# Shaping a minibinder against a DUF4625 protein

The starting design was a 66-residue minibinder that laid its last strand along a strand of the target, a DUF4625 domain-containing protein from Carboxylicivirga sediminis. Everything said here about structure and binding comes from computation rather than measurement.

Target: MTNPLYPGASAPFTIKAKRLEDGSITAVTNMKSIEAICIHKHTGTEIKKFFYDPTGETKEGYVNFHVPVDKMSITATMSEAETDALEEGTYDMMVVLRYYDARFEGGVRTAKYKALWFTIKKK

Starting binder: MKITEEERDEIIDEILSNPKLKEEFGEYISDDQIAFGPDSNKSAIIDKAKDGDYYLDYEVEMTLNQ

Folding the sequences together gives this model.
């Protein structure tokens, strides 16, 4: 259920996109883009933002995801210093998936997910 | 494992209680429910009245590996 994140721990995380039709994992290069935003729940403060674009474009204010060679996931890390600096409370990892869908204007659909949440406790 | 009804209601309350989450994700909430995808502990559920236009093609799996 909940995942406590311990201050000062390195916190790597991985994102995969799974097709609802058949449950298969799809290559992240099939997406238009993927964003993740770590948000402090009760204040709405954006702690850190991550971005992936298969064409290699970047986004101001965002850190790029790492893409393993198989392209079946994207990864990022919150460092020891970053986790140690977090205030107490609950944090939401919100993911924005943009993917190609002809039903939508411009051929792209945006889907937003609360993909994970974690808690910080001090002592 | 799939989200229980109680967990779904908690997620809805969590989104509605945060102005920034509500602004970004409120469009997935209709009437007394929100739309989350299955198999994610943060999945959205599409209201049954939205005849396929709101069904997602993907869900997101996210893991924290500390």
């Amino acid at each position: 259920m909940t995942n406590p994140l311990y201050p000062g721990a390195s916190a790597p995380f991985t994102i995969k996109a799974k097709r609802l039709e058949d449950g298969s994992i799809t290559a992240v290069t099939n997406m238009k883009s993927i964003e993740a935003i770590c948000i402090h729940k009760h204040t709405g403060t954006e702690i850190k933002k991550f971005f992936y674009d298969p064409t290699g474009e970047t986004k101001e204010g965002y850190v790029n995801f790492h893409v393993p060679v198989d392209k079946m996931s994207i990864t990022a890390t919150m460092s020891e210093a970053e986790t140690d600096a977090l205030e107490e409370g609950t944090y939401d990892m919100m993911v924005v998936l943009r993917y190609y869908d002809a039903r939508f204007e411009g051929g792209v659909r945006t889907a937003k997910y609360k993909a994970l949440w974690f808690t910080i406790k001090k002592k | 494992m799939k989200i229980t009804e109680e967990e779904r209601d908690e997620i809805i309350d969590e989104i509605l209680s945060n102005p920034k989450l509500k602004e970004e994700f409120g469009e997935y909430i209709s009437d007394d429910q929100i739309a989350f995808g299955p198999d994610s502990n943060k999945s959205a559920i599409i209201d049954k009245a939205k005849d396929g236009d709101y069904y997602l093609d993907y869900e997101v799996e996210m893991t924290l590996n500390q």

Backbone hydrogen bonds paired binder residues 57 to 65 with target residues 20 to 12, while the binder's Tyr58, Val60, Met62 and Leu64 packed against a largely hydrophobic surface. Its second helix reached the target's Met94 and Lys112.

## Ile12 to Val and Asp39 to Lys

With these changes applied, predicted binding stayed about level, and neither was kept. The binder's helix position 12 and loop position 39 made no lasting target contact before or after.

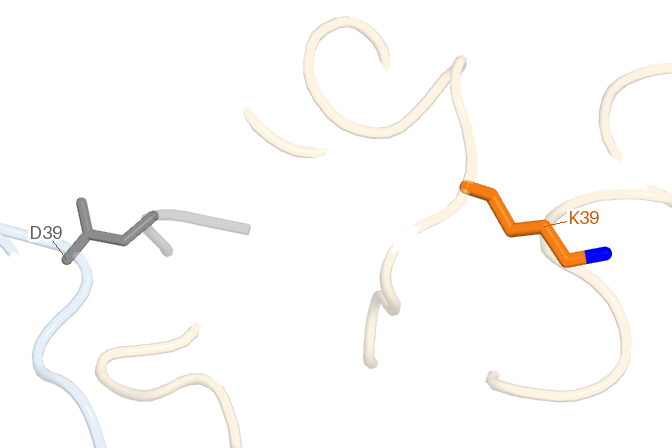
Asp39 to Lys, with no target residue near enough to draw; close-ups show old side chains in gray, new ones in orange and target residues in blue. Dashes in these pictures mark polar contacts in a single prediction; the description keeps to bonds found in a majority of the models.

## Asp47 to Gln

With Gln for Asp47, the binder was predicted to bind more tightly, and this became the best design so far. Aspartate, on the second strand, had no steady partner. Glutamine packed against the target's Phe104, Arg109 and Ala111 and hydrogen-bonded to Arg109 and the Thr110 backbone, probably helped by its longer reach and donor amide. The pose shifted, and the binder's Ser40 gained hydrogen bonds to the target backbone at Met1 and Leu116, as did Ser43 at Lys114.

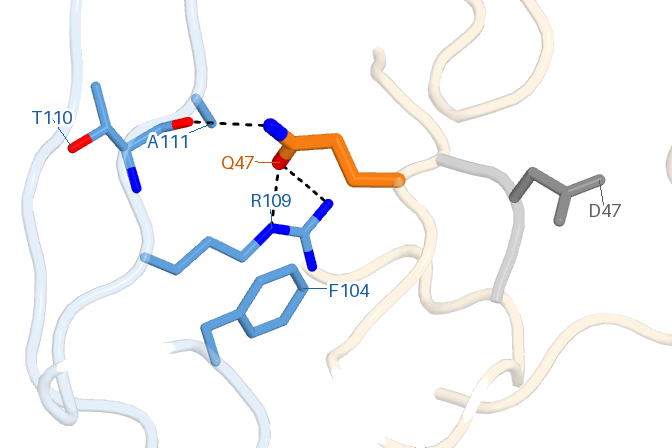
Asp47 to Gln beside the target's Phe104, Arg109, Thr110 and Ala111.

## Ser43 to Thr

Swapped into the best design so far, Thr43 hardly altered predicted binding and was left out. It preserved the serine's bond to the target's Lys114 backbone and added packing on Tyr113, to no evident benefit.

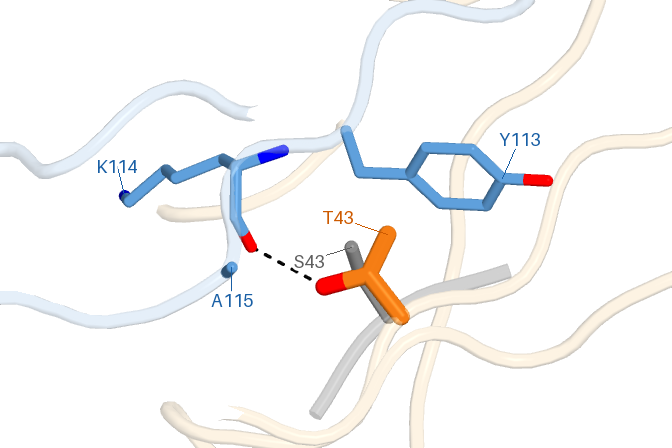
Ser43 to Thr beside the target's Tyr113, Lys114 and Ala115.

## Lys48 to Thr

When Lys48 became Thr, predicted binding fell sharply, and lysine stayed. It had only grazed the target's Phe104, and threonine only grazed Arg109, so local contacts explained little. The binder shifted and lost its Ser40 and Ser43 bonds.

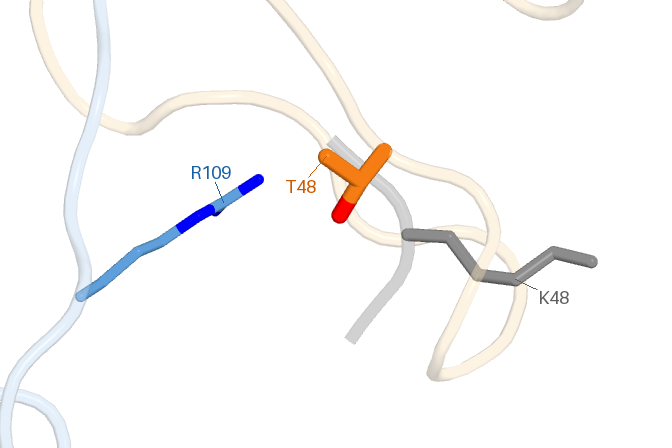
Lys48 to Thr beside the target's Arg109.

## Tyr55 to Leu

The Leu55 binder was predicted to bind more loosely and was set aside. This third-strand position kept its backbone bond to the target's Arg109, but the tyrosine's packing on Arg103 disappeared and the pose moved. Leucine was apparently a poor substitute against that arginine.

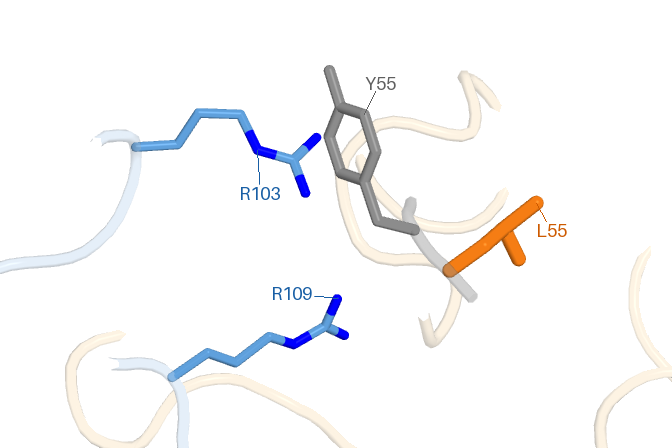
Tyr55 to Leu beside the target's Arg103 and Arg109.

## Tyr58 to Trp

Placed in the pairing strand, Trp58 impaired predicted binding and was dropped. Tyrosine had packed against the target's Arg19, Thr26, Met31, Leu97 and Tyr99. Tryptophan traded Met31 and Leu97 for Ala17 and Lys18 and lost a backbone bond to Tyr113, suggesting that the larger ring could not sit in the same place.

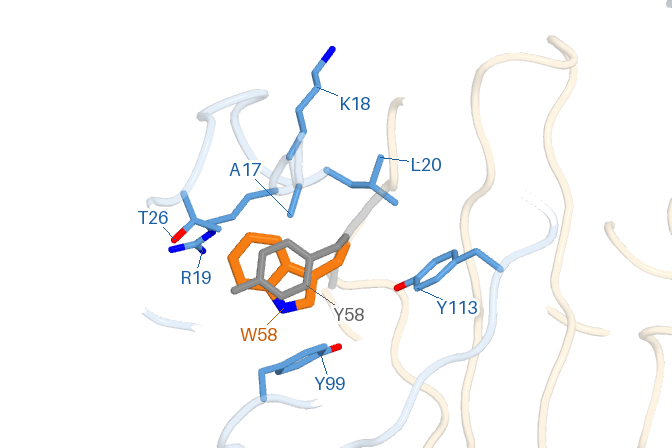
Tyr58 to Trp among target residues including Ala17, Lys18, Arg19, Thr26 and Tyr99.

## Thr63 to Met

With Met replacing Thr63, predicted binding dropped steeply, so threonine remained. Both paired with the target's Thr14 backbone, but the pose shifted and the binder's Ser40 and Ser43 bonds broke. A branched threonine may have steadied the strand, though the contacts did not establish this.

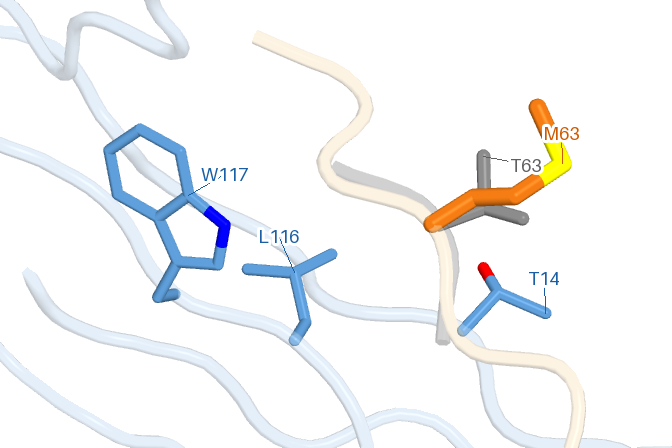
Thr63 to Met beside the target's Thr14, Leu116 and Trp117.

## Ser40 to Leu and Glu59 to Asp

This pair gave a binder expected to hold more loosely, and it was not kept. Leu40 lost the serine's loop contacts with the target's Met1 and Leu116. The shorter Asp59 still paired with the target's Lys18 backbone but lost the salt bridge to it. Either loss could have mattered.

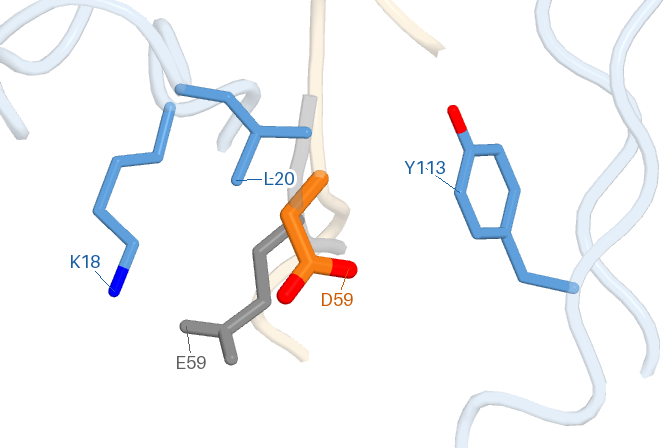
Glu59 to Asp beside the target's Lys18, Leu20 and Tyr113.

## Glu24 to Leu and Tyr28 to Phe

Introduced together into the second helix, these changes weakened predicted binding and were discarded. Leu24 packed on the target's Lys114 instead of making the glutamate's backbone bond to it, and the ring at 28 moved from Lys114 to Met94. Polar groups may suit this lysine's surroundings better, but neither change was tested alone.

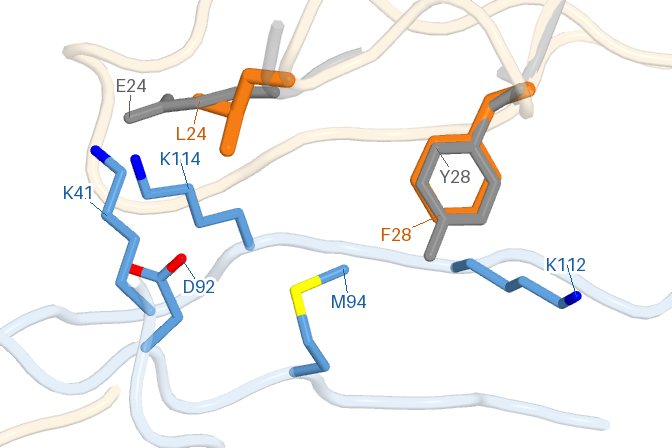
Glu24 to Leu and Tyr28 to Phe near the target's Lys41, Asp92, Met94, Lys112 and Lys114.

## Tyr58 to Arg and Glu61 to Asp

With both applied, predicted binding went down, and neither was retained. Arg58 hydrogen-bonded to the target's Thr26, but gave up Met31 and Leu97 and brought positive charge close to Arg19, a plausible penalty. Asp61 kept the glutamate's backbone pairing with the target's Lys16, though it could still have contributed.

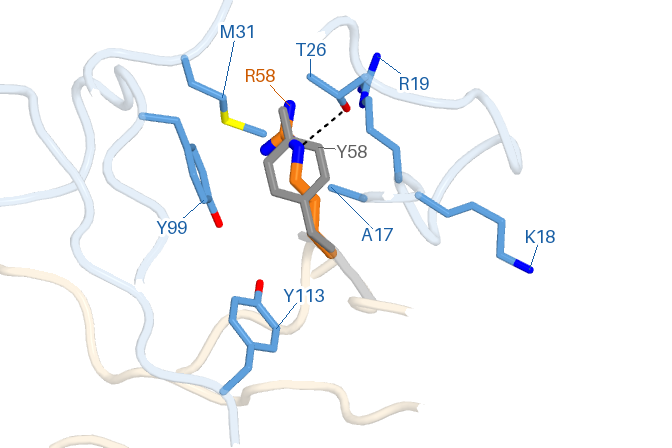
Tyr58 to Arg among target residues including Arg19, Thr26, Met31 and Tyr99.

## Tyr55 to Glu

The Glu55 binder was predicted to bind far more loosely and was dropped. Although acidic, it formed no salt bridge with the target's arginines. Packing on Arg103 and the backbone bond to Arg109 both vanished as the pose shifted, so opposite charge apparently could not replace the tyrosine's fit.

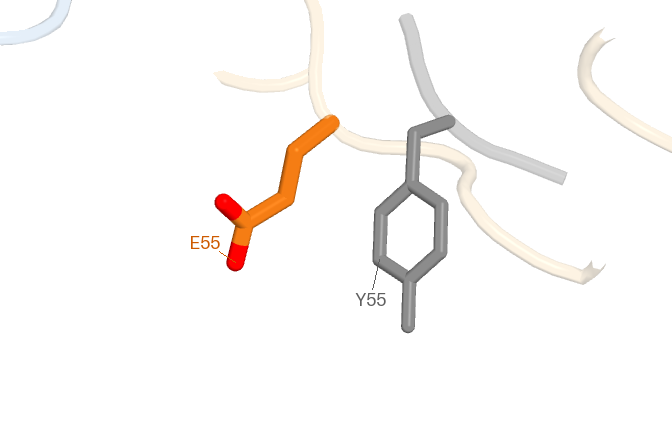
Tyr55 to Glu, with no target residue near enough to draw.

## Ser40 to Thr and Leu56 to Tyr

Swapped in together, these loop changes impaired predicted binding and were left behind. Thr40 had no lasting target contact, unlike the serine. Tyr56 left the leucine's partner, the target's Leu20, for Arg109, Ala111 and Tyr113. The binder's Ile45 lost its hold on that same patch, perhaps through crowding, but the two changes could not be separated.

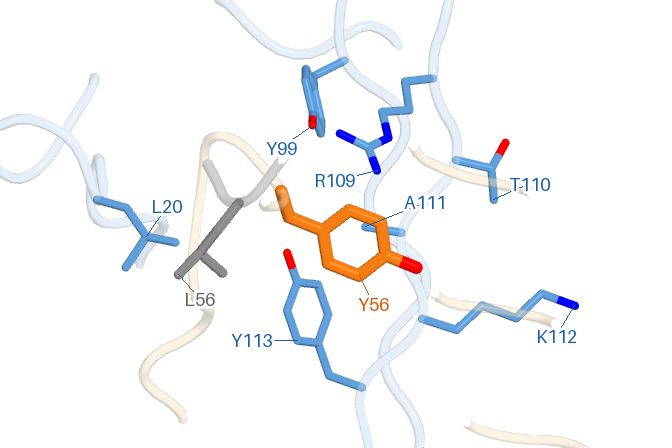
Leu56 to Tyr among target residues including Leu20, Arg109, Ala111 and Tyr113.

## Leu56 to Ala

When Leu56 was trimmed to Ala, predicted binding declined, and leucine stayed. Alanine merely brushed the target's Leu20 and nearby residues, and the pose shifted. Like the previous step, this suggested that packing on Leu20 was worth keeping.

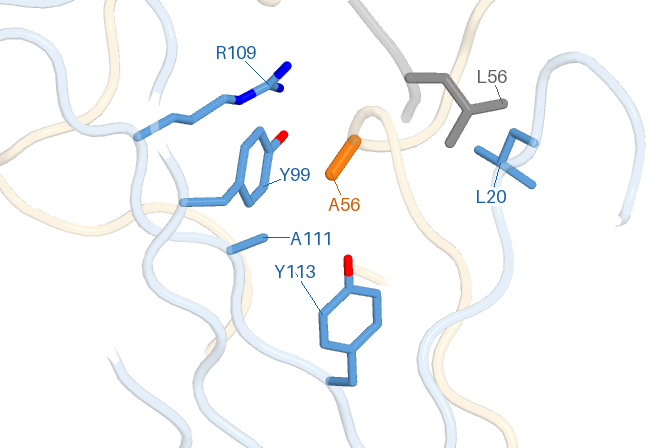
Leu56 to Ala beside the target's Leu20, Tyr99, Arg109, Ala111 and Tyr113.

## Asp57 to Asn and Tyr58 to Arg

This binder was predicted to bind far more loosely and was discarded. It had no reliable pose, so new contacts could not be read. Asp57 had formed salt bridges with the target's Arg103 and Arg109, and removing its charge while adding an arginine next door plausibly disfavored this basic patch.

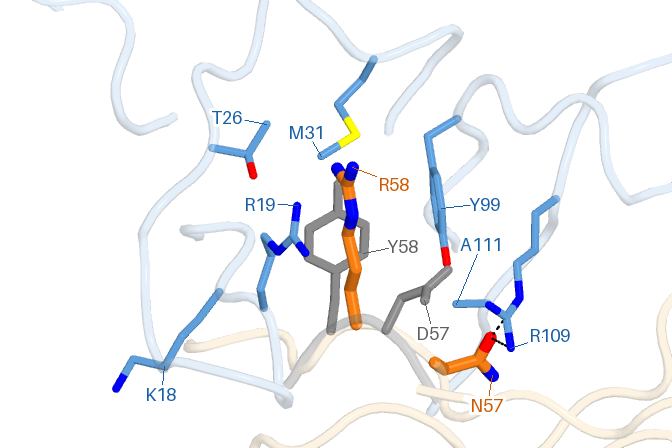
Asp57 to Asn and Tyr58 to Arg near target residues including Arg19, Tyr99 and Arg109.

## Ile45 to Val and Val60 to Ile

Swapped into the best design so far, this pair greatly boosted predicted binding and was carried forward. Val45 retained the isoleucine's contacts with the target's Arg109 and Tyr113 and added Ala111. Ile60 kept the valine's packing on the target's Val95, Leu97 and Tyr113 while reaching Ile15 and Ala17, probably filling that hydrophobic space better. The binder's second helix also gained contacts, including a salt bridge from Glu27 to the target's Lys41. Neither change could claim the gain alone, and it came despite Ser40 losing its bonds to the target's Met1 and Leu116.

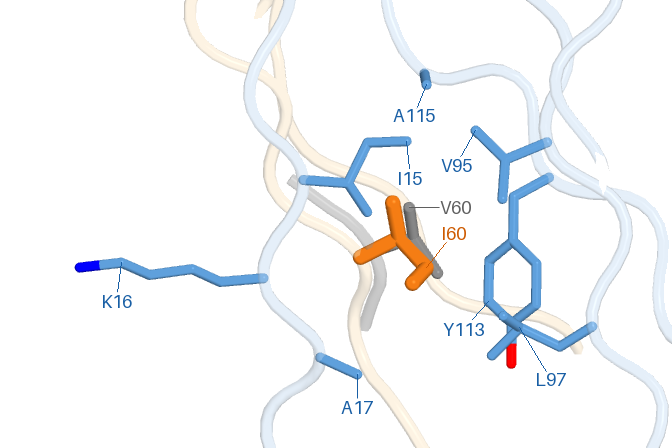
Val60 to Ile among target residues including Ile15, Ala17, Val95, Leu97 and Tyr113.

## Ala44 to Ser and Ala49 to Gly

With these second-strand changes, predicted binding stayed roughly flat, and the alanines were kept. Position 44 only skimmed the target's Leu20 and Tyr113 either way. Gly49 loosened the alanine's packing on the target's Arg103 and Phe104, but the binder's Tyr55 picked up Phe104, perhaps compensating.

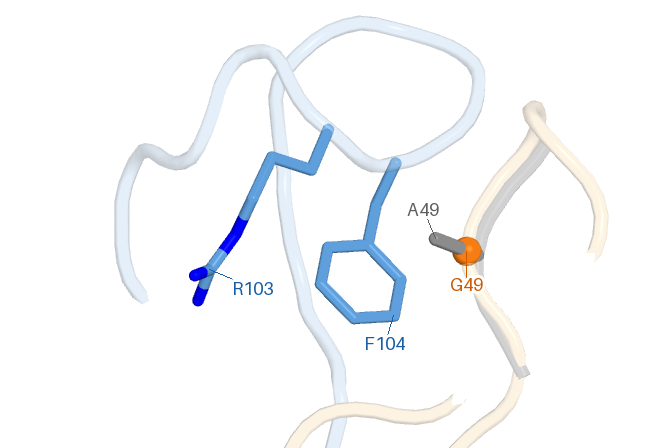
Ala49 to Gly beside the target's Arg103 and Phe104.

## Tyr55 to Phe

The Phe55 binder was predicted to bind far more loosely, so tyrosine stayed. The backbone bond to the target's Arg109 survived, but packing on Arg103 was lost, the pose shifted and the newly gained helix contacts went. An aromatic ring alone was evidently insufficient, although no hydrogen bond from the tyrosine's hydroxyl was seen to explain why.

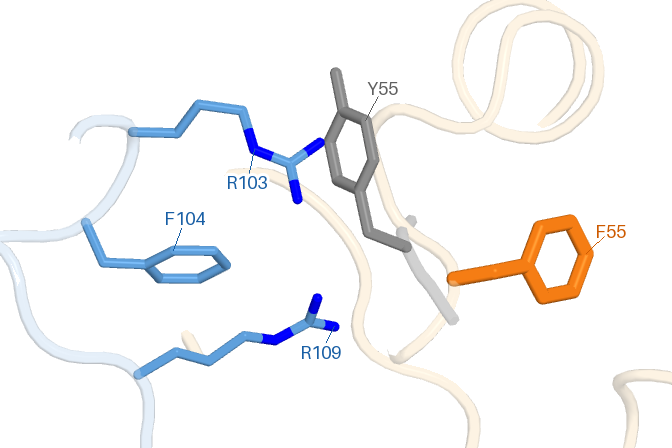
Tyr55 to Phe beside the target's Arg103, Phe104 and Arg109.

## What the target wants

The best design overall carried Asp47 to Gln, Ile45 to Val and Val60 to Ile. It had a confidently modelled interface and was predicted to bind far better than the start.

Final binder: MKITEEERDEIIDEILSNPKLKEEFGEYISDDQIAFGPDSNKSAVIQKAKDGDYYLDYEIEMTLNQ

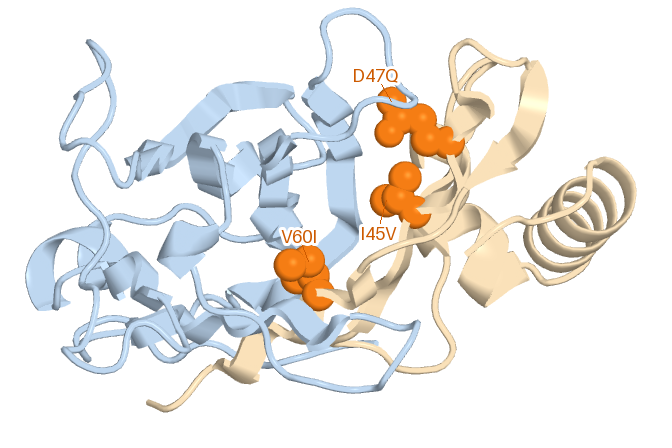
The final complex, with the target pale blue, the binder pale orange and the changed side chains as orange spheres.

The predictions favored a binder strand paired with target residues 12 to 20, presenting Tyr58 and the hydrophobic Ile60, Met62 and Leu64, though the last two were never varied. On the second strand they favored Val45, tested only with Ile60, and a long, neutral, polar Gln47 against the target's Phe104 and Arg109. They also favored Tyr55 on the target's Arg103, a mid-sized hydrophobic Leu56 on its Leu20 and, less certainly, acids at binder positions 57 and 59.

They disfavored extra bulk or positive charge at binder position 58, every replacement tried for Tyr55, and stripping polar groups from the second helix. Lys48 and Thr63 also appeared worth preserving despite their sparse contacts, since replacing either shifted the whole modelled pose.